# Mutating a helical minibinder against methionine synthase

The starting design is a 63-residue, three-helix minibinder that rests against methionine synthase mainly through its second and third helices. All structures and effects on binding described here are inferred by computation, not measured.

Target sequence, possibly a single domain: MDKQELFSRAKEAIVDADESKALGLITEAKNEDFDLLELLLSGFGAGNQEIGERFDKGILSLPELIYAAEVMKSVTNTILELLKAEGENPPTKKGTILLATVAGDVHDIGKGIVASTLKTAGFDVIDLGCEVPVDVILEEAKKHNADIIGTSALLTSTMLEQKKLEKLLTESGEKDSFITMVGGAPCTPRWAKKIGAGGYSEDALEAVKVALELMEQKNKK

Starting binder: RREALREQIEAAIEAAATNPRDSAFGYMRLLSLLFRFLKTGDDGFTRDDAVQILRAFQEASSR

Binder helix 2 covers a largely hydrophobic surface that includes target Leu41, Leu65 and Met72. Helix 3 meets target Leu80, Leu83 and Thr120, while helix 1 touches target Ile113. Mutations are always in the binder, and each mutant is compared with its parent, the best design so far.

## 1. Phe25Tyr/Phe35Trp/Ala50Met/Ala56Leu

On helix 2, Phe25 contacts target Phe55, Asp56 and Leu65, and Phe35 contacts target Leu40, Leu41, Gly45 and Met72. On helix 3, Ala50 grazes target Leu37 and Ala56 meets target Thr120.

The set is predicted to be damaging and is dropped. The mutant cannot be placed reliably. All four side chains grow, so crowding is plausible, but none can be singled out.

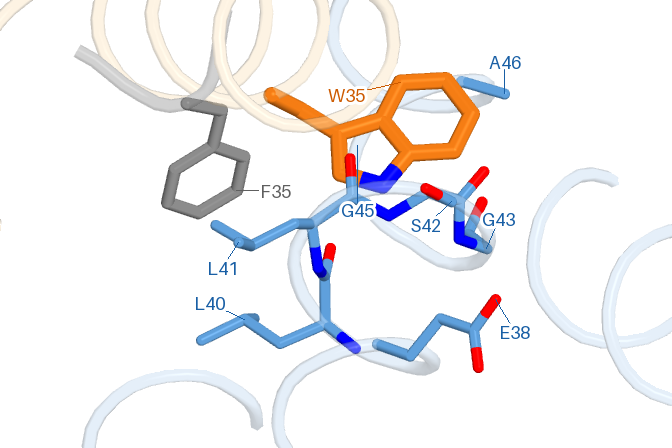
Phe35Trp overlaid on the parent's pose, with the old side chain gray, the new one orange and target residues, including Leu40 and Leu41, blue. Throughout, dashed lines are the polar contacts of just the one model drawn; the description keeps to bonds found in a majority of the models.

## 2. Met28Arg/Ser32Ala

Met28 on helix 2 lies against target Asn48, Ile51, Ala68 and Ala69, and its backbone hydrogen-bonds to that asparagine. Ser32 brushes target Asn48 and Gln49.

This pair is predicted to impair binding, so the parent stays. No dependable pose emerges, though a charge may be costly in methionine's mostly nonpolar surroundings.

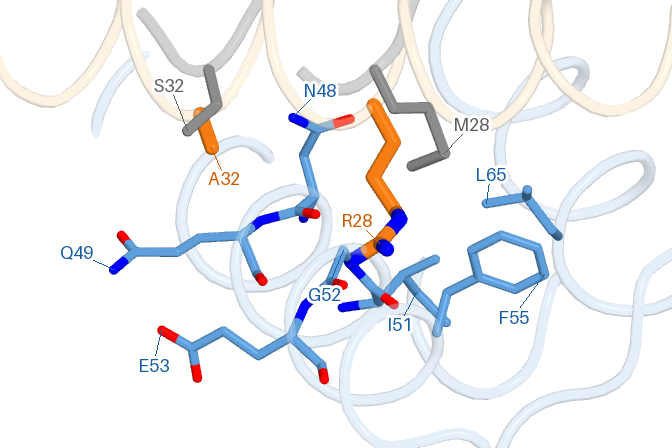
Met28Arg/Ser32Ala overlaid on the parent's pose, near target Asn48, Gln49 and Ile51.

## 3. Glu3Arg/Met28Arg

Glu3 on helix 1 only skims target Glu202, while Met28 sits against target Asn48 and Ile51.

The mutations are predicted to be harmful and are discarded. Placement is again uncertain. Suspicion falls on Met28Arg, shared with the previous mutant, although neither tests it alone.

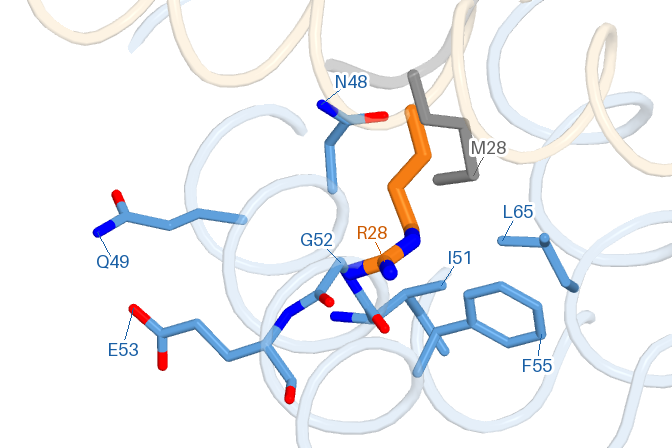
Met28Arg overlaid on the parent's pose, near target Asn48, Ile51 and Leu65.

## 4. Met28Arg/Leu31Ile

Met28, beside target Ile51, now changes along with Leu31, which touches target Met72 one helical turn away.

The combination is predicted to be tolerated, with no clear gain, and the parent remains. In a shifted pose, Arg28 hydrogen-bonds to target Asn48, Ile31 contacts target Leu40 and Met72, and binder Arg29 loses its salt bridge to target Asp56. Arginine may be acceptable here when it finds a polar partner.

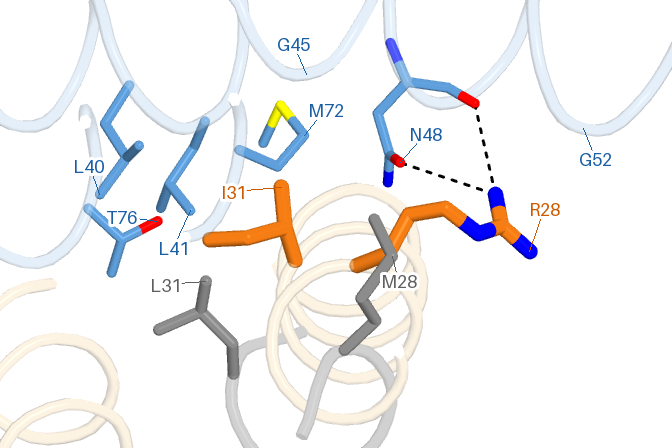
Met28Arg/Leu31Ile with target Leu40, Asn48 and Met72.

## 5. Arg6Tyr/Glu10Arg/Phe37Tyr/Val51Ile

On helix 1, Arg6 grazes target Glu202 and Asp203, and Glu10 has no lasting contact. Phe37 on helix 2 meets target Leu205, and Val51 on helix 3 meets target Leu83.

Predicted to be advantageous, all four are carried forward. The binder shifts, and Ile51 reaches target Glu88 and Pro90 as well as Leu83. Arg10 lies against target Leu205, Tyr6 touches only lightly, and Tyr37 has no steady partner. Isoleucine's extra carbon may improve packing, but its share is unknown.

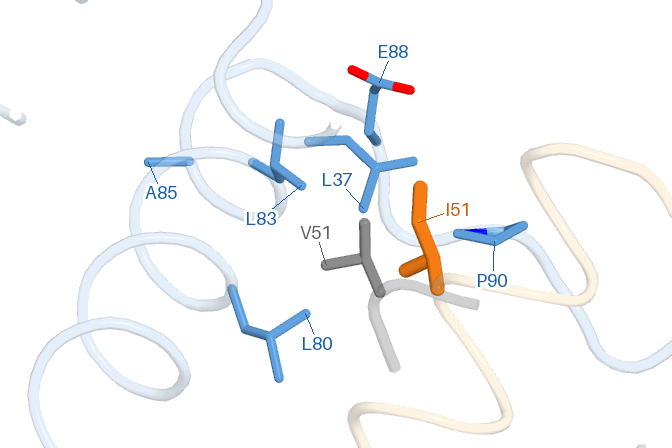
Val51Ile with target Leu83, Glu88 and Pro90.

## 6. Phe35Ala

In the new parent, Phe35 rests on target Leu41 and Ser42.

Removing the ring is predicted to improve binding, and this mutant becomes the parent. Ala35 still touches target Leu41, while binder Tyr6, Pro20 and Met28 gain target Val208, Ile66 and Ile51, respectively. A small side chain probably lets the helices settle more favorably.

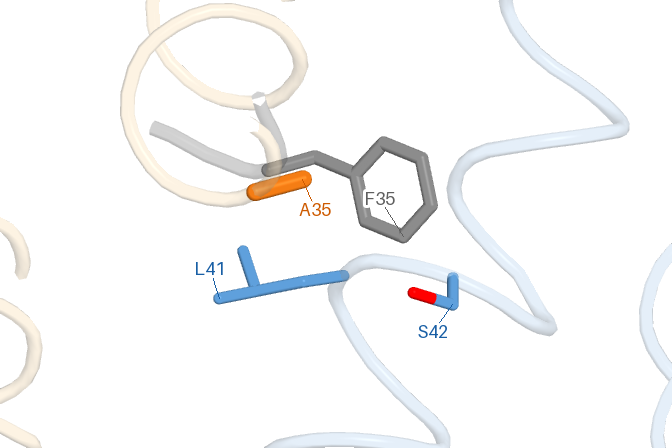
Phe35Ala beside target Leu41 and Ser42.

## 7. Pro20Leu/Asp48Trp

Pro20 on helix 2 contacts target Ile66. Asp48 on helix 3 touches target Pro90, close to the like charge of target Glu88.

Together the mutations are predicted to be harmful, and neither is kept. Leu20 retains the old contact, and Trp48 spreads over target Gly87, Pro90 and Pro91. However, the pose moves and helix 1 loses contacts with target Thr120, Ala121 and Val208, which may outweigh the local gain.

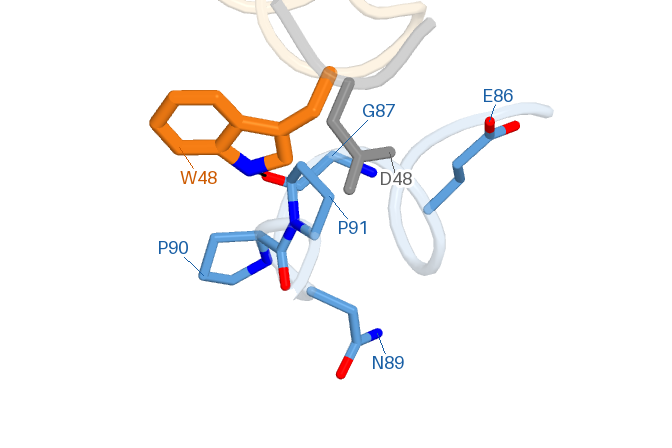
Asp48Trp near target Gly87, Pro90 and Pro91, with the parent overlaid on the mutant's pose.

## 8. Tyr27Phe/Gln52Arg

Tyr27 on helix 2 lies against target Met72 and Lys73 and hydrogen-bonds to Thr76. Gln52 on helix 3 skims target Pro91, Thr92, Ala121 and Gly122.

The pair is predicted to be helpful and is adopted. Phe27 packs against the same three residues without the hydrogen bond, suggesting that the ring matters more than the hydroxyl. Arg52 contacts target Thr92, and binder Arg55 gains a hydrogen bond to the backbone of target Glu88. Either mutation could be responsible.

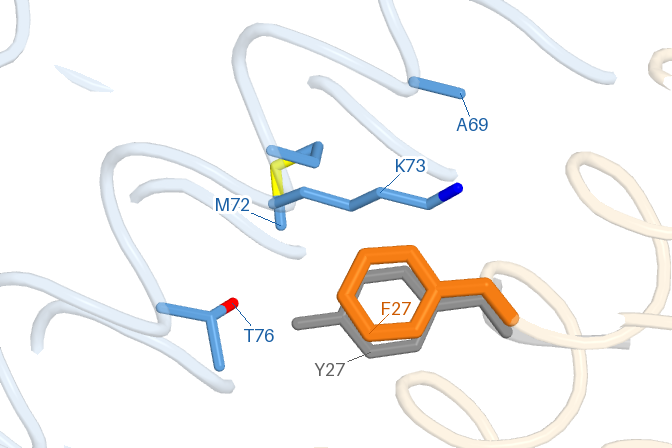
Tyr27Phe with target Met72, Lys73 and Thr76.

## 9. Arg21Glu

Arg21, early in helix 2, leans on target Leu62.

Reversing its charge is predicted to be harmless but no better, so arginine stays. Glu21 touches the same leucine, suggesting that this contact relies on the side chain's carbons more than its charge.

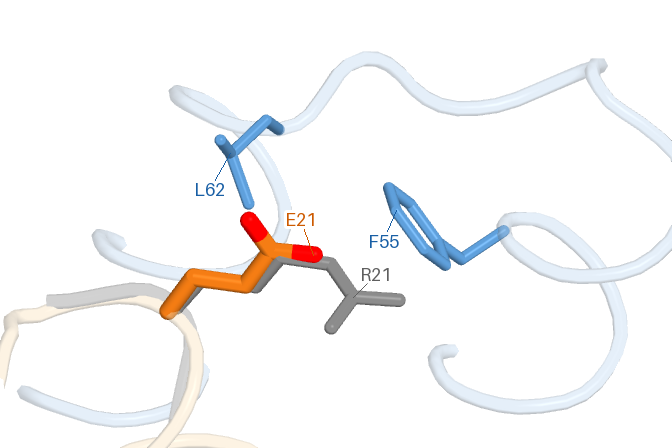
Arg21Glu near target Phe55 and Leu62.

## 10. Met28Arg/Gln58Leu

Met28 now contacts target Asn48, Ile51 and Leu65. Gln58 on helix 3 hydrogen-bonds to target Asn77.

These mutations are predicted to improve binding, and both enter the parent. Arg28 lies over target Gly52 and forms a salt bridge with target Asp56, while Leu58 packs against target Lys73, Thr76 and Asn77. An acidic partner may explain why arginine fares better than before, although the gain could come from Leu58.

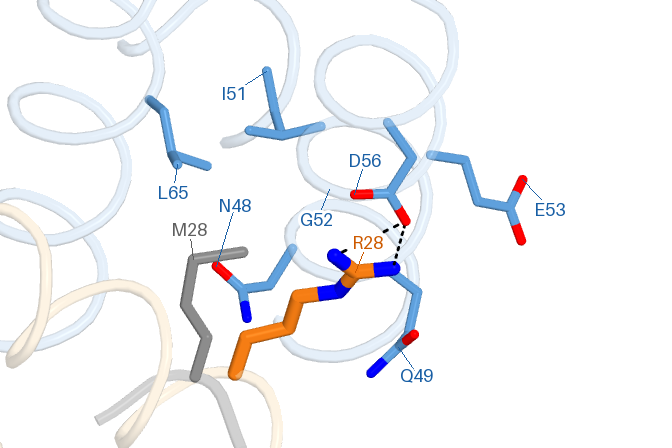
Met28Arg with target Asn48, Gly52 and Asp56.

## 11. Ser23Phe

Ser23 on helix 2 hydrogen-bonds to target Lys73.

The swap is predicted to be neutral and is not retained. Phe23 rests on target Ala69 and Lys73, but binder Leu58 loses that lysine and binder Leu54 loses target Thr76. The gains and losses seem to cancel.

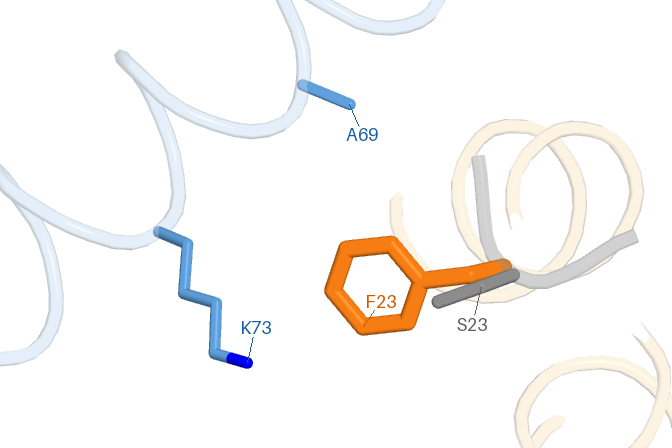
Ser23Phe beside target Ala69 and Lys73.

## 12. Tyr6Arg/Arg10Ala

On helix 1, Tyr6 touches target Ala121 and Arg10 touches target Ala204.

The change is predicted to be advantageous and gives a new parent. The restored Arg6 makes only glancing contacts, but binder Ala10 and Glu7 meet target Leu205, and binder Ile13 and Ala17 gain target Thr120 and Ile113, respectively. Less bulk may seat helix 1 better, though the two mutations cannot be separated.

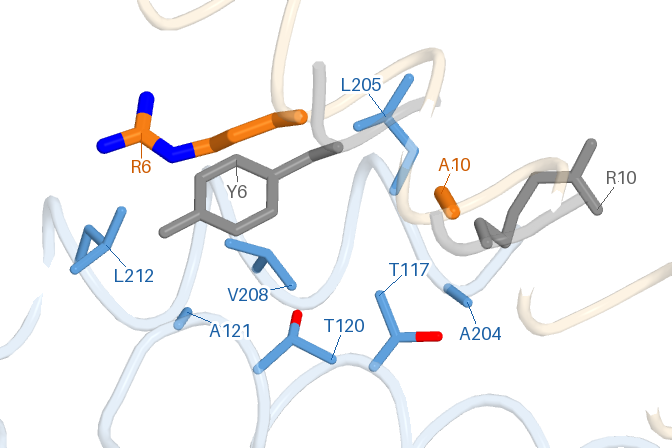
Tyr6Arg/Arg10Ala with target Ala121, Ala204 and Leu205.

## 13. Leu31Tyr/Ala35Met

Leu31 now lightly touches target Leu41, Asn48 and Met72, and Ala35 just reaches target Leu41.

Enlarging both is predicted to be severely damaging, and the parent stands. Both new side chains contact target Leu41, and Tyr31 also meets target Leu40 and Met72 and hydrogen-bonds to Thr76. Yet binder Phe27 loses that threonine, and binder Ser23 loses its bond to target Lys73. The added bulk probably displaces useful neighbors.

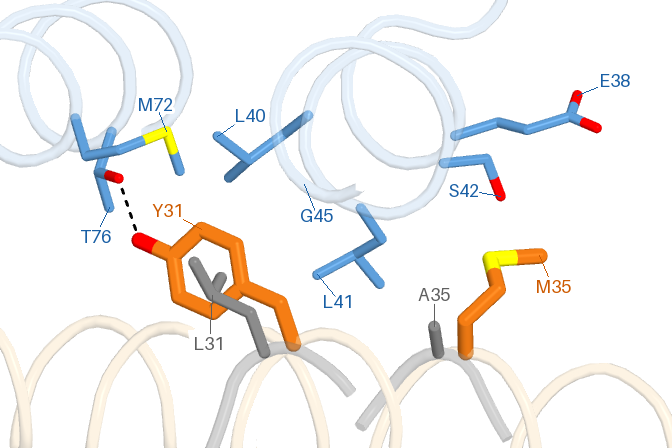
Leu31Tyr/Ala35Met with target Leu40, Leu41, Met72 and Thr76.

## 14. Leu31Ala

Leu31, in loose contact with target Leu41, Asn48 and Met72, changes alone.

Shortening it is predicted to impair binding greatly, so leucine stays. Ala31 only brushes target Leu41. Farther away, binder Ala17 loses target Ile113, and binder Arg52 loses target Lys119 and Thr120. Leucine's light contacts do not explain so large an effect; it may act as a spacer or support the binder's fold.

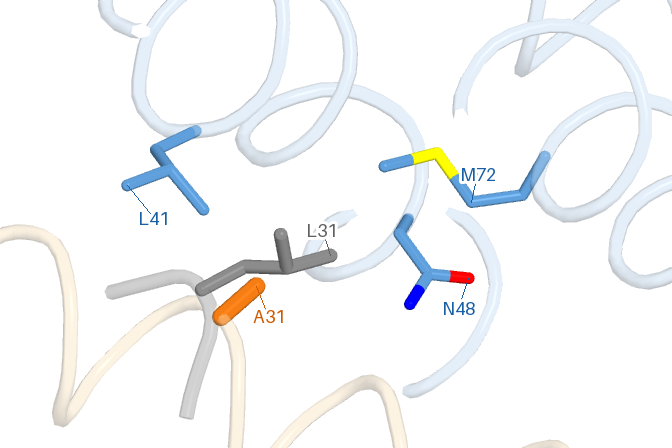
Leu31Ala near target Leu41, Asn48 and Met72.

## 15. Glu3Ile/Leu31Val

Glu3 has no steady partner in this parent, and Leu31 skims target Leu41, Asn48 and Met72.

The pair is predicted to be harmful and is set aside. Ile3 gains target Leu205 and Val31 packs against target Leu41, but binder Ala17 and Arg52 lose the same contacts as with Leu31Ala. That resemblance suggests, without proving, that valine is too short.

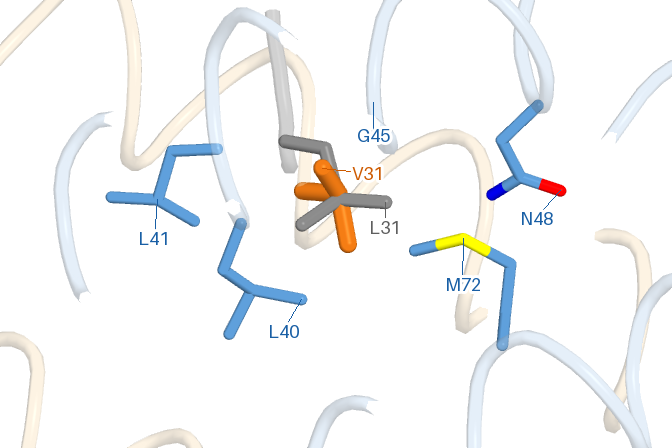
Leu31Val near target Leu40, Leu41 and Met72.

## The best design and what the target wants

Mutant 12 is the best overall. It is predicted to bind far better than the starting design, with a confidently modelled interface, and carries Glu10Ala/Tyr27Phe/Met28Arg/Phe35Ala/Phe37Tyr/Val51Ile/Gln52Arg/Gln58Leu.

Final binder: RREALREQIAAAIEAAATNPRDSAFGFRRLLSLLARYLKTGDDGFTRDDAIRILRAFLEASSR

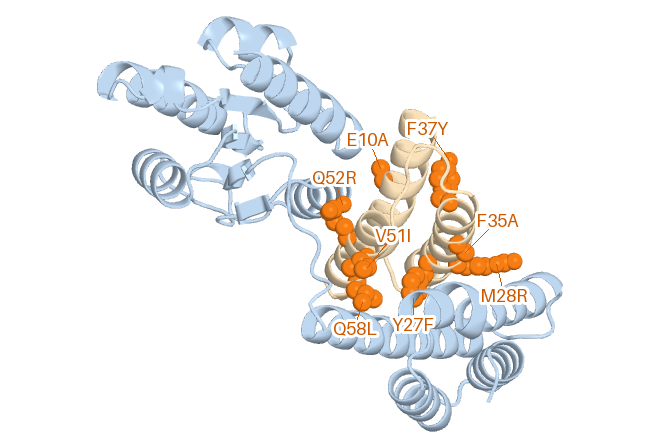
The final complex, with the target pale blue, the binder pale orange and side chains that differ from the start as orange spheres.

The predictions favor a hydrophobic face across helices 2 and 3. Binder Phe25 covers target Phe55 and Leu65, and binder Phe27 covers target Met72, Lys73 and Thr76. Aliphatic side chains at binder positions 51, 54 and 58 follow the target from Pro90 back to Lys73. Helix 1 adds compact nonpolar contacts, with Ala10, Ile13 and Ala17 against target Leu205, Thr120 and Ile113.

Around this face, the predictions favor polar side chains that have partners: binder Arg28 with target Asp56, binder Arg47 with target Asp35 and Glu88, binder Glu59 with target Lys119, and binder Arg52 and Arg55 with the target backbone. These roles come from the modelled structure and are not tested singly. Binder positions 21 and 23 appear more forgiving.

The clearest preferences, each backed by a single mutation, are alanine over phenylalanine at binder position 35 and leucine over alanine at 31. The predictions argue against shortening Leu31, adding bulk at 31 and 35 together, leaving Arg28 without a polar partner, and adding large side chains whose new contacts come at the expense of the rest of the interface.